Biochemist: The target is a DUF3885 domain-containing protein from Tsukamurella: MRSQKAENVRSHTERASSKRDLAGIQRPTAADIAEFDAAWTRILGDTPLRAIDLRGVHNSRWVRLHSLPGSKRYADTEEEYAELLRRYFAVLDELRGDEEILTVVTCSFSFAMSPRPVRRSSLLTGLLPRPRYWRSVSEGEDEGEEQAWAHLYVHRVHRHAPALRELFRAVADERAFDVMVTDSAVSWVHHPYDGGSDLILATPAERDRVSELFAQWRSPWDHGL

The starting design is a 91-residue minibinder: DFEDNLASLLVLFRRFMKEAEKEGEKEFTEEEIEVARTIYRIYRRNGNKISRDEMIEELAEELGISIDEAEEKLNQFLELAKSFIKSRLYR

In silico complex, binder last:
Amino acid sequence: MRSQKAENVRSHTERASSKRDLAGIQRPTAADIAEFDAAWTRILGDTPLRAIDLRGVHNSRWVRLHSLPGSKRYADTEEEYAELLRRYFAVLDELRGDEEILTVVTCSFSFAMSPRPVRRSSLLTGLLPRPRYWRSVSEGEDEGEEQAWAHLYVHRVHRHAPALRELFRAVADERAFDVMVTDSAVSWVHHPYDGGSDLILATPAERDRVSELFAQWRSPWDHGL
Amino acid sequence: DFEDNLASLLVLFRRFMKEAEKEGEKEFTEEEIEVARTIYRIYRRNGNKISRDEMIEELAEELGISIDEAEEKLNQFLELAKSFIKSRLYR
């Protein structure tokens, strides 16, 4: 019989390692953030940094995909949530290529005179522990005590991480906003939302390719919304 | 929950209200706007964190209404804000 002590030690180490591997979440290093920040600046510019602002600045590289058949906007049943999530992951799997670890950007807000980061929501803290703070940006044109800040955090998340699916579900339920998924080179940005997703591709040609590939999920209208 | 979402709702609601105003759209009654402003003020003066029960109590006091009426107005605002944000988010 194997000793309980040896099995407990090995099991403890394996559970800790397997727990991180099964959870699929790693804290980005400072080097990871520096490389991400440099890539973002090269590909998308110093601003904007918020998911909801990207379409307006990078319109020639933008495409919107709808979440549900017939361009239904919002899921009402678990079957519809399953389809919405299936589409989010199908798009993600196409864009990531061979990359297994994704870059996820989450956002928290505060009203304060200074851009100091605040505690993240208990939802985000539970789903994506150990973030690396990236940047804070002002929200709106208000000043002083009315000034709002968006605080951006970077995570490295395995494509199969259960937390990624739960985060997407939270997005669809409007329990999380301004979530982006991207790769280390910022060659694509996937901004899921409850009515679909916005994609920003590296070039207009890549946007056209992806738009054609997912033509069945595009808007029926000329403006693409 | 309430504490998890309120900051996001307030920030996004204010953003989209300003966008709607620039477009000349009237979305809400004056009462709805006053309740929203009151919730915003209460949230800010409590340091970006407040429990649901605390918000209801302060809202009741600020508006001069009963606790039950304040809870109803809070629920109405939350539903209205989520619906409005949903309608605006990807226009």
């Amino acid at each position: 019989m194997r000793s309980q002590k040896a099995e407990n030690v090995r099991s403890h180490t394996e559970r800790a390692s397997s727990k991180r591997d099964l959870a699929g979440i790693q804290r980005p290093t400072a080097a990871d953030i520096a490389e991400f920040d440099a890539a973002w600046t090269r590909i998308l510019g110093d601003t904007p940094l918020r998911a909801i602002d990207l379409r307006g600045v990078h319109n020639s590289r933008w495409v919107r995909l709808h979440s549900l058949p017939g361009s239904k906007r919002y899921a009402d049943t678990e079957e519809e949530y399953a389809e919405l999530l299936r589409r989010y992951f199908a798009v993600l799997d196409e864009l990531r290529g061979d990359e297994e670890i994704l870059t996820v950007v989450t956002c928290s807000f505060s009203f304060a005179m200074s851009p100091r980061p605040v505690r993240r929501s208990s939802l985000l803290t539970g789903l994506l522990p150990r973030p690396r703070y990236w940047r804070s940006v002002s929200e709106g044109e208000d000043e002083g005590e009315e000034q709002a800040w968006a605080h951006l955090y970077v995570h490295r998340v395995h494509r199969h991480a259960p937390a990624l699916r739960e985060l997407f579900r939270a997005v669809a339920d409007e329990r999380a906003f301004d979530v982006m998924v991207t790769d280390s080179a910022v060659s694509w940005v996937h901004h899921p939302y409850d009515g679909g997703s916005d994609l920003i591709l590296a070039t207009p040609a890549e946007r056209d390719r992806v738009s054609e590939l997912f033509a069945q999920w595009r808007s029926p209208w000329d403006h693409g919304l | 929950d309430f504490e998890d979402n309120l900051a996001s709702l307030l920030v996004l609601f204010r953003r989209f209200m300003k966008e709607a105003e620039k477009e000349g759209e009237k979305e809400f009654t004056e009462e709805e706007i006053e309740v929203a402003r009151t919730i915003y003020r209460i949230y800010r003066r409590n340091g970006n964190k407040i429990s649901r029960d605390e918000m209801i109590e302060e809202l009741a006091e600020e508006l001069g209404i009963s606790i039950d009426e304040a809870e109803e107005k809070l629920n109405q605002f939350l539903e209205l804000a989520k619906s409005f944000i949903k309608s605006r988010l990807y226009r």

Where does it sit?

Structural biologist: Its helix 1 lies across the target's Phe109, Phe111 and Phe177, an aromatic patch bordered by arginines and an acidic loop that includes Glu139 to Glu146. Binder helix 2, the following loop and helix 4 also make contact. Every structure and binding outcome here is a computational prediction, not a measurement.

Biochemist: Taking that design as the parent, what do S8K, R14Q and K18Q do?

Structural biologist: Predicted affinity falls. On helix 1, Lys8 keeps serine's neighbours, but the neutral glutamines give up the salt bridges from Arg14 and Lys18 to target Asp142. Gln18 finds hydrogen bonds in the acidic loop, though these may be a poor substitute for charge.

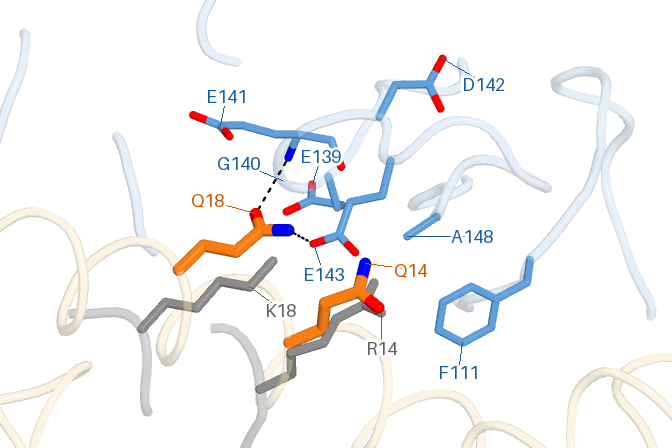
R14Q and K18Q, with old side chains gray and new ones orange, near target Phe111, Glu141, Asp142 and Glu143 in blue. The close-ups each come from a single predicted structure, whose polar contacts are dashed; only those that persist from model to model count as bonds in the text.

Biochemist: What about S8A, R14G and Y43A?

Structural biologist: That design ranks lower. Ala8 retains its contacts, but Gly14 abandons target Phe111 and Asp142, and Ala43 on helix 2 only grazes Phe111. Uncovering that ring may be costly, as may putting flexible glycine in a helix.

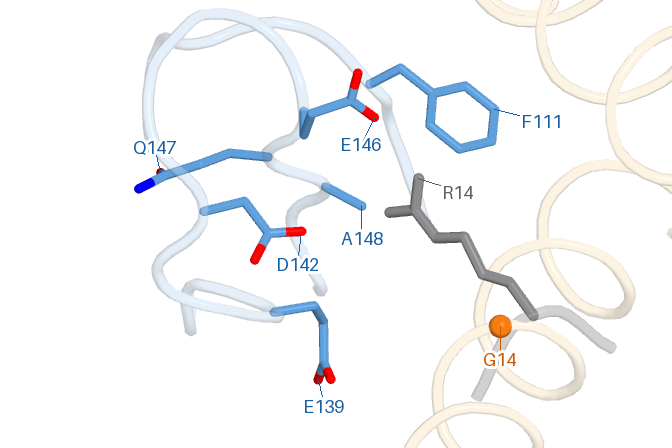
R14G near target Phe111, Asp142 and Glu146.

Biochemist: And N5W, L10Y and N48L?

Structural biologist: Predicted affinity falls sharply. In the parent, Leu10 rests against target Phe111, while the binder's loop residue Asn48 hydrogen-bonds to the Phe111 backbone. A leucine side chain cannot make that bond, but this design cannot be placed reliably, so its contacts are unknown.

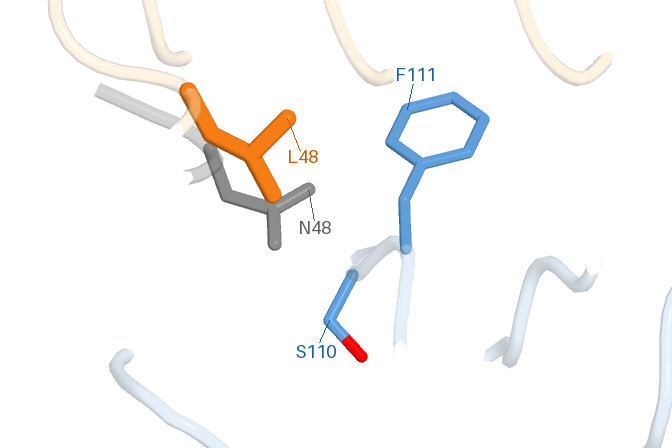
N48L with target Ser110 and Phe111.

Biochemist: How do R15L, K18R and N48M fare?

Structural biologist: They are predicted to impair binding severely, again with no dependable placement. Arg18 preserves its charge, but leucine cannot form the salt bridges from helix 1's Arg15 to target Asp53 and Glu139, and methionine lacks Asn48's amide. Either loss could matter.

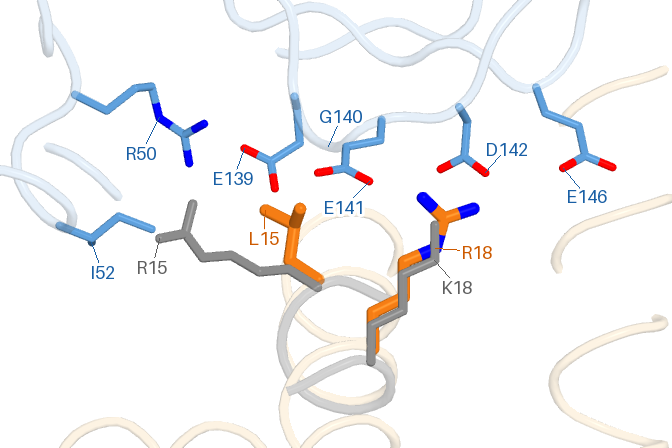
R15L and K18R, overlaid on the earlier design's pose, near target Arg50, Glu139 and Asp142.

Biochemist: What happens with K49E, K86R and L89A?

Structural biologist: Predicted affinity rises, and this becomes the parent. In the binder's loop, Lys49 has no steady partner, whereas Glu49 pairs with target Arg119. On helix 4, Arg86 keeps lysine's packing and adds salt bridges to target Glu174 and Asp194, as its broad guanidinium group is suited to do. Ala89 sheds only marginal contacts, so the new charge pairs are the likely benefit.

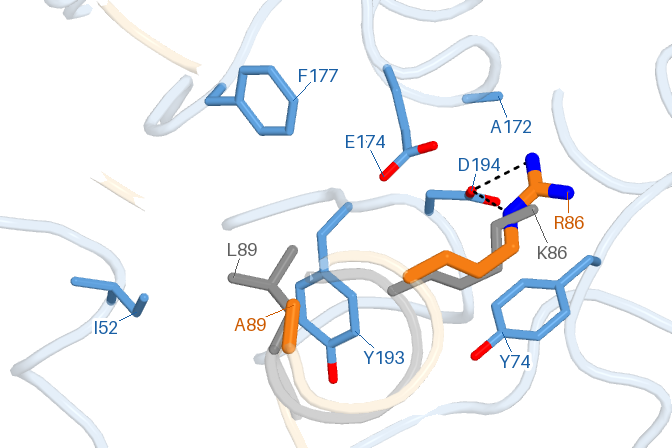
K86R and L89A near target Tyr74, Glu174, Tyr193 and Asp194.

Biochemist: Then N5V and F16M?

Structural biologist: The design ranks higher, and both helix 1 edits carry forward. Asn5 only brushes the target, while Val5 settles against its Arg175. Met16 makes less contact with target Ile52 than phenylalanine does. Better packing at position 5 is plausible, but the two effects cannot be separated.

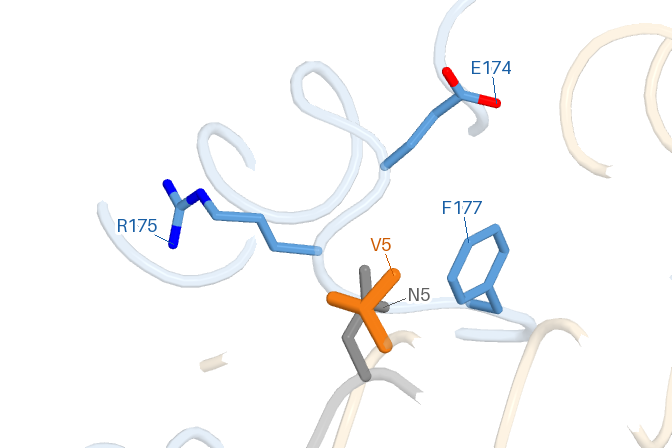
N5V beside target Glu174, Arg175 and Phe177.

Biochemist: What of A7G, L12N and R14H?

Structural biologist: Predicted affinity is about level, so the parent stays. Gly7, like alanine here, hardly reaches target Phe109. Asn12 trades packing against target Phe177 for a hydrogen bond to Arg50. His14 loses a salt bridge but still covers target Phe111 and hydrogen-bonds to Asp142, perhaps preserving enough of arginine's role.

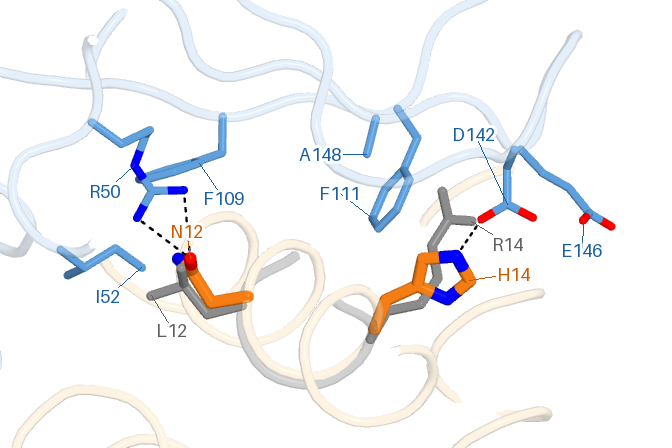
R14H and L12N near target Arg50, Phe109, Phe111 and Asp142.

Biochemist: And S8L, V11N and R44F?

Structural biologist: This design ranks far lower. Val11, on helix 1, nestles among target Phe109, Phe111, Glu139 and Ala148. Asn11 keeps only Phe109 of these while bonding to target Arg50, suggesting that a small polar group suits the spot poorly. Leu8 also loses Phe109, and Phe44 on helix 2 gains packing but forfeits a salt bridge to target Glu146.

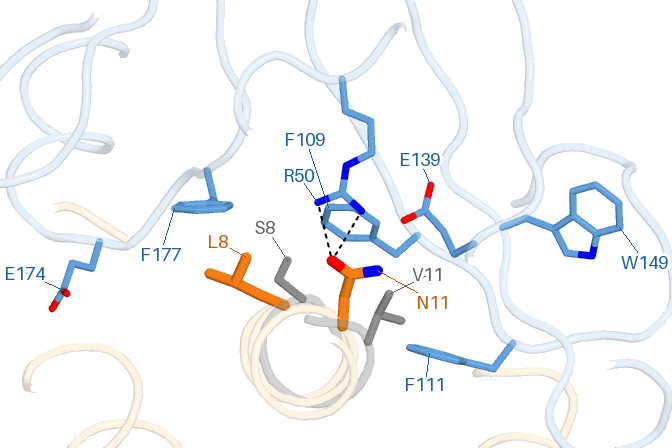
V11N and S8L near target Arg50, Phe109, Phe111 and Phe177.

Biochemist: What do S8A, L12N and Y40I give?

Structural biologist: They are predicted to improve binding, making a new parent. Asn12 exchanges leucine's aromatic contacts for a hydrogen bond to target Arg50. Ala8 still meets target Phe109 and Phe177, and Ile40 on helix 2 still meets Phe111. Alanine favors helices and may suit those rings better than serine. Yet S8A and L12N each appear earlier without a gain, so the combination may matter.

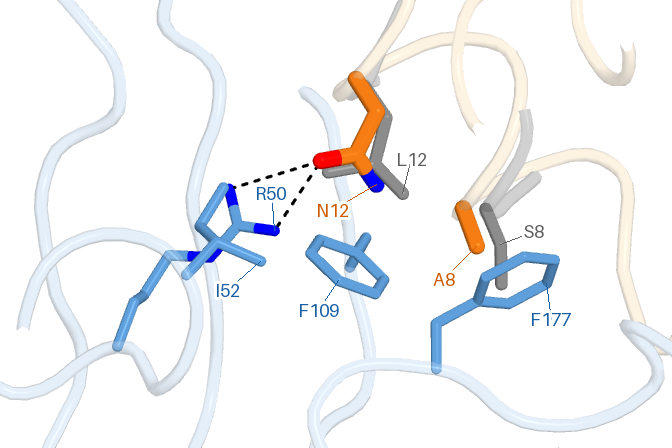
L12N and S8A near target Arg50, Phe109 and Phe177.

Biochemist: How about K18R, R88S and A89L?

Structural biologist: The ranking is essentially unchanged, and the parent is kept. Arg18 pairs with target Glu143 just as lysine does. On helix 4, Ser88 removes a positive charge near target Arg50 but loses packing against Ile52, possibly an even trade. Leu89, like alanine, touches target Tyr193.

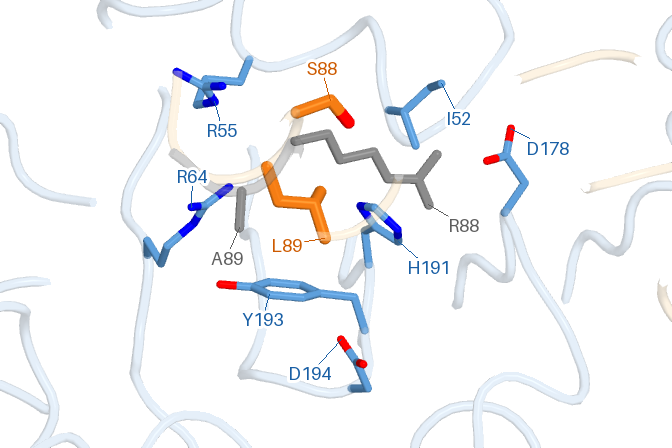
A89L and R88S near target Ile52, Arg55, Arg64 and Tyr193.

Biochemist: And A7L, L10F and E49Y?

Structural biologist: Predicted affinity falls. Tyr49 gives up the salt bridge to target Arg119. Leu7 and Phe10 both contact target Phe111, while the binder's Val11 and Arg14 lose it, so the added bulk may displace useful neighbours.

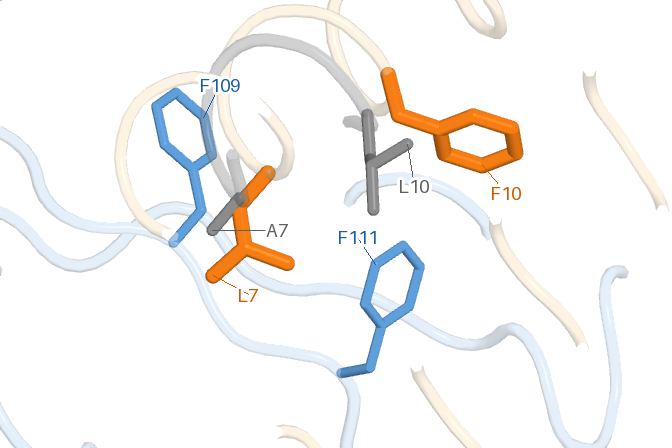
A7L and L10F beside target Phe109 and Phe111.

Biochemist: What follows from L10F, I40V and N48V?

Structural biologist: A large fall in predicted affinity. Phe10 and Val40 maintain contact with target Phe111, but Val48 loses asparagine's bond to that residue's backbone and its packing against target Ser110. Several helix 1 contacts also disappear, so Asn48 may help position the binder.

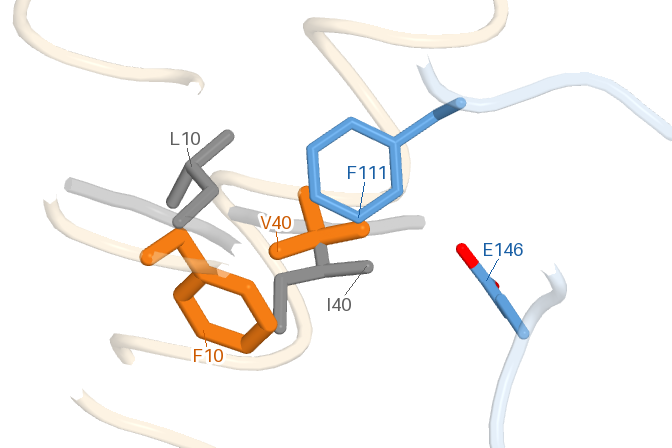
I40V and L10F near target Phe111 and Glu146.

Biochemist: What about D4I, A7R and V11G?

Structural biologist: These helix 1 edits are predicted to impair binding greatly. Ile4 loses aspartate's hydrogen bonds to target Ser122, and Gly11 has no side chain to fill valine's space. Arg7 adds hydrogen bonds to target Ser108 and the Phe109 backbone, apparently too little compensation.

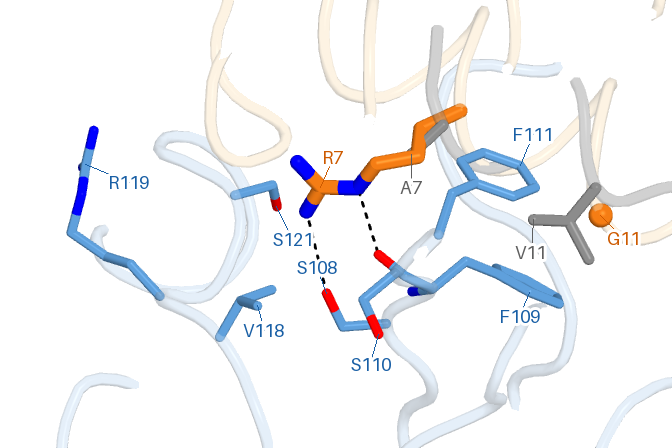
V11G and A7R near target Ser108, Phe109 and Phe111.

Biochemist: And V11W, N48V and E49D?

Structural biologist: The design ranks much lower. Trp11 retains valine's partners, and Asp49 still pairs with target Arg119. However, Val48 lacks the bond to the target's Phe111 backbone, and binder Asn12 loses its bond to Arg50. Replacing Asn48 is again suspect, although tryptophan's bulk may contribute.

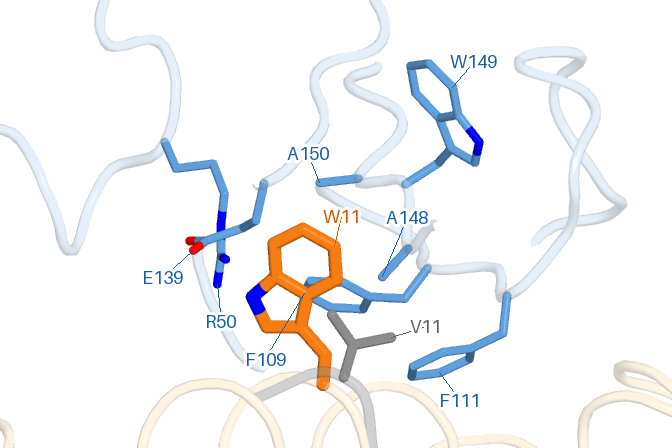
V11W among target Arg50, Phe109, Phe111 and Ala148.

Biochemist: How do A8V, L9I and R15L compare?

Structural biologist: They rank lower than the parent. Val8 keeps alanine's contacts, but Ile9 slips off target Phe177, and Leu15 loses the salt bridges to target Asp53 and Glu139. Those pairs may outweigh any repulsion between binder Arg15 and target Arg50.

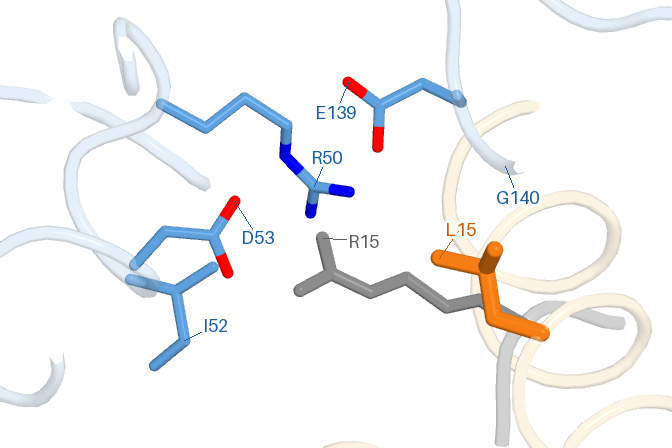
R15L near target Arg50, Asp53 and Glu139.

Biochemist: What do A8S, I40Y and A89L do?

Structural biologist: Predicted affinity falls when these starting residues return. Ser8 and Tyr40 keep the same aromatic partners, while Leu89 shifts from target Tyr193 to Ile52, and binder Val5 and Ala7 lose packing. The contacts offer no clear culprit, but Asn12 is still present, suggesting it does not explain the earlier gain alone.

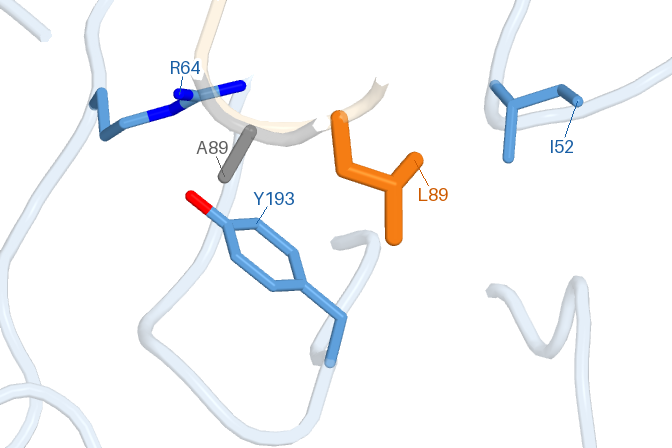
A89L near target Ile52, Arg64 and Tyr193.

Biochemist: And V11Y with E49Y?

Structural biologist: Predicted affinity holds roughly steady, so the parent remains. Tyr11 keeps valine's partners and also reaches target Arg50, Trp149 and Ala150. Tyr49 leans against target Arg119 without glutamate's salt bridge. Broader packing may offset the lost charge pair.

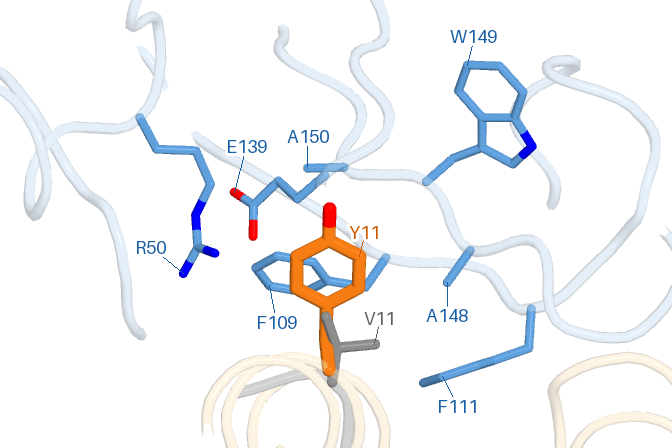
V11Y among target Phe109, Phe111, Trp149 and Ala150.

Biochemist: Which design is best overall?

Structural biologist: The one carrying N5V, S8A, L12N, F16M, Y40I, K49E, K86R and L89A. It ranks far higher than the start, and its interface is predicted with confidence.

Its sequence is: DFEDVLAALLVNFRRMMKEAEKEGEKEFTEEEIEVARTIIRIYRRNGNEISRDEMIEELAEELGISIDEAEEKLNQFLELAKSFIRSRAYR

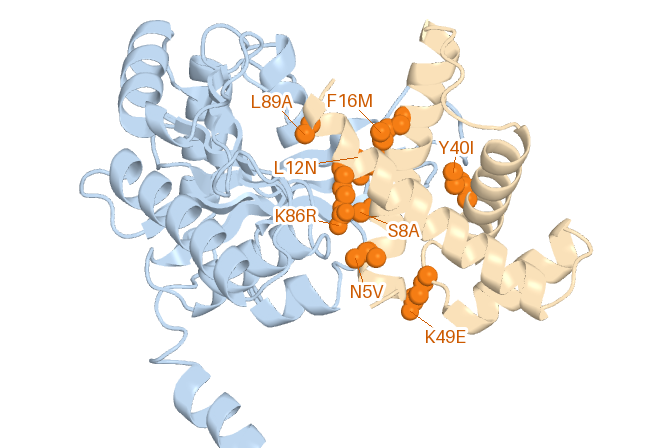
The final complex, with the target pale blue, the binder pale orange and side chains that differ from the start as orange spheres.

Biochemist: So what does this target want from a binder?

Structural biologist: The predictions favor a close nonpolar fit over its three phenylalanines, supplied by binder Val5, Ala7, Ala8, Leu9, Leu10, Val11, Ile40 and Tyr43. Position 11 appears to need a side chain spanning target Phe109 and Phe111, with tyrosine tolerated.

Around that core, they favor matched polar groups on the binder: Asp4 for Ser122, Asn12 for Arg50 and especially Asn48 for the Phe111 backbone. Positive side chains at binder positions 14, 15, 18 and 44 meet the acidic loop, though histidine seems acceptable at 14. Binder Glu49 pairs with Arg119, and binder Arg86 with Glu174 and Asp194.

Because the edits come in groups, each preference is an inference. Still, the predictions argue against extra bulk at binder positions 7, 8 and 10, glycine or asparagine at 11, glycine or glutamine at 14, and leucine at 15. Above all, they favor keeping Asn48, since every design that replaces it ranks far lower.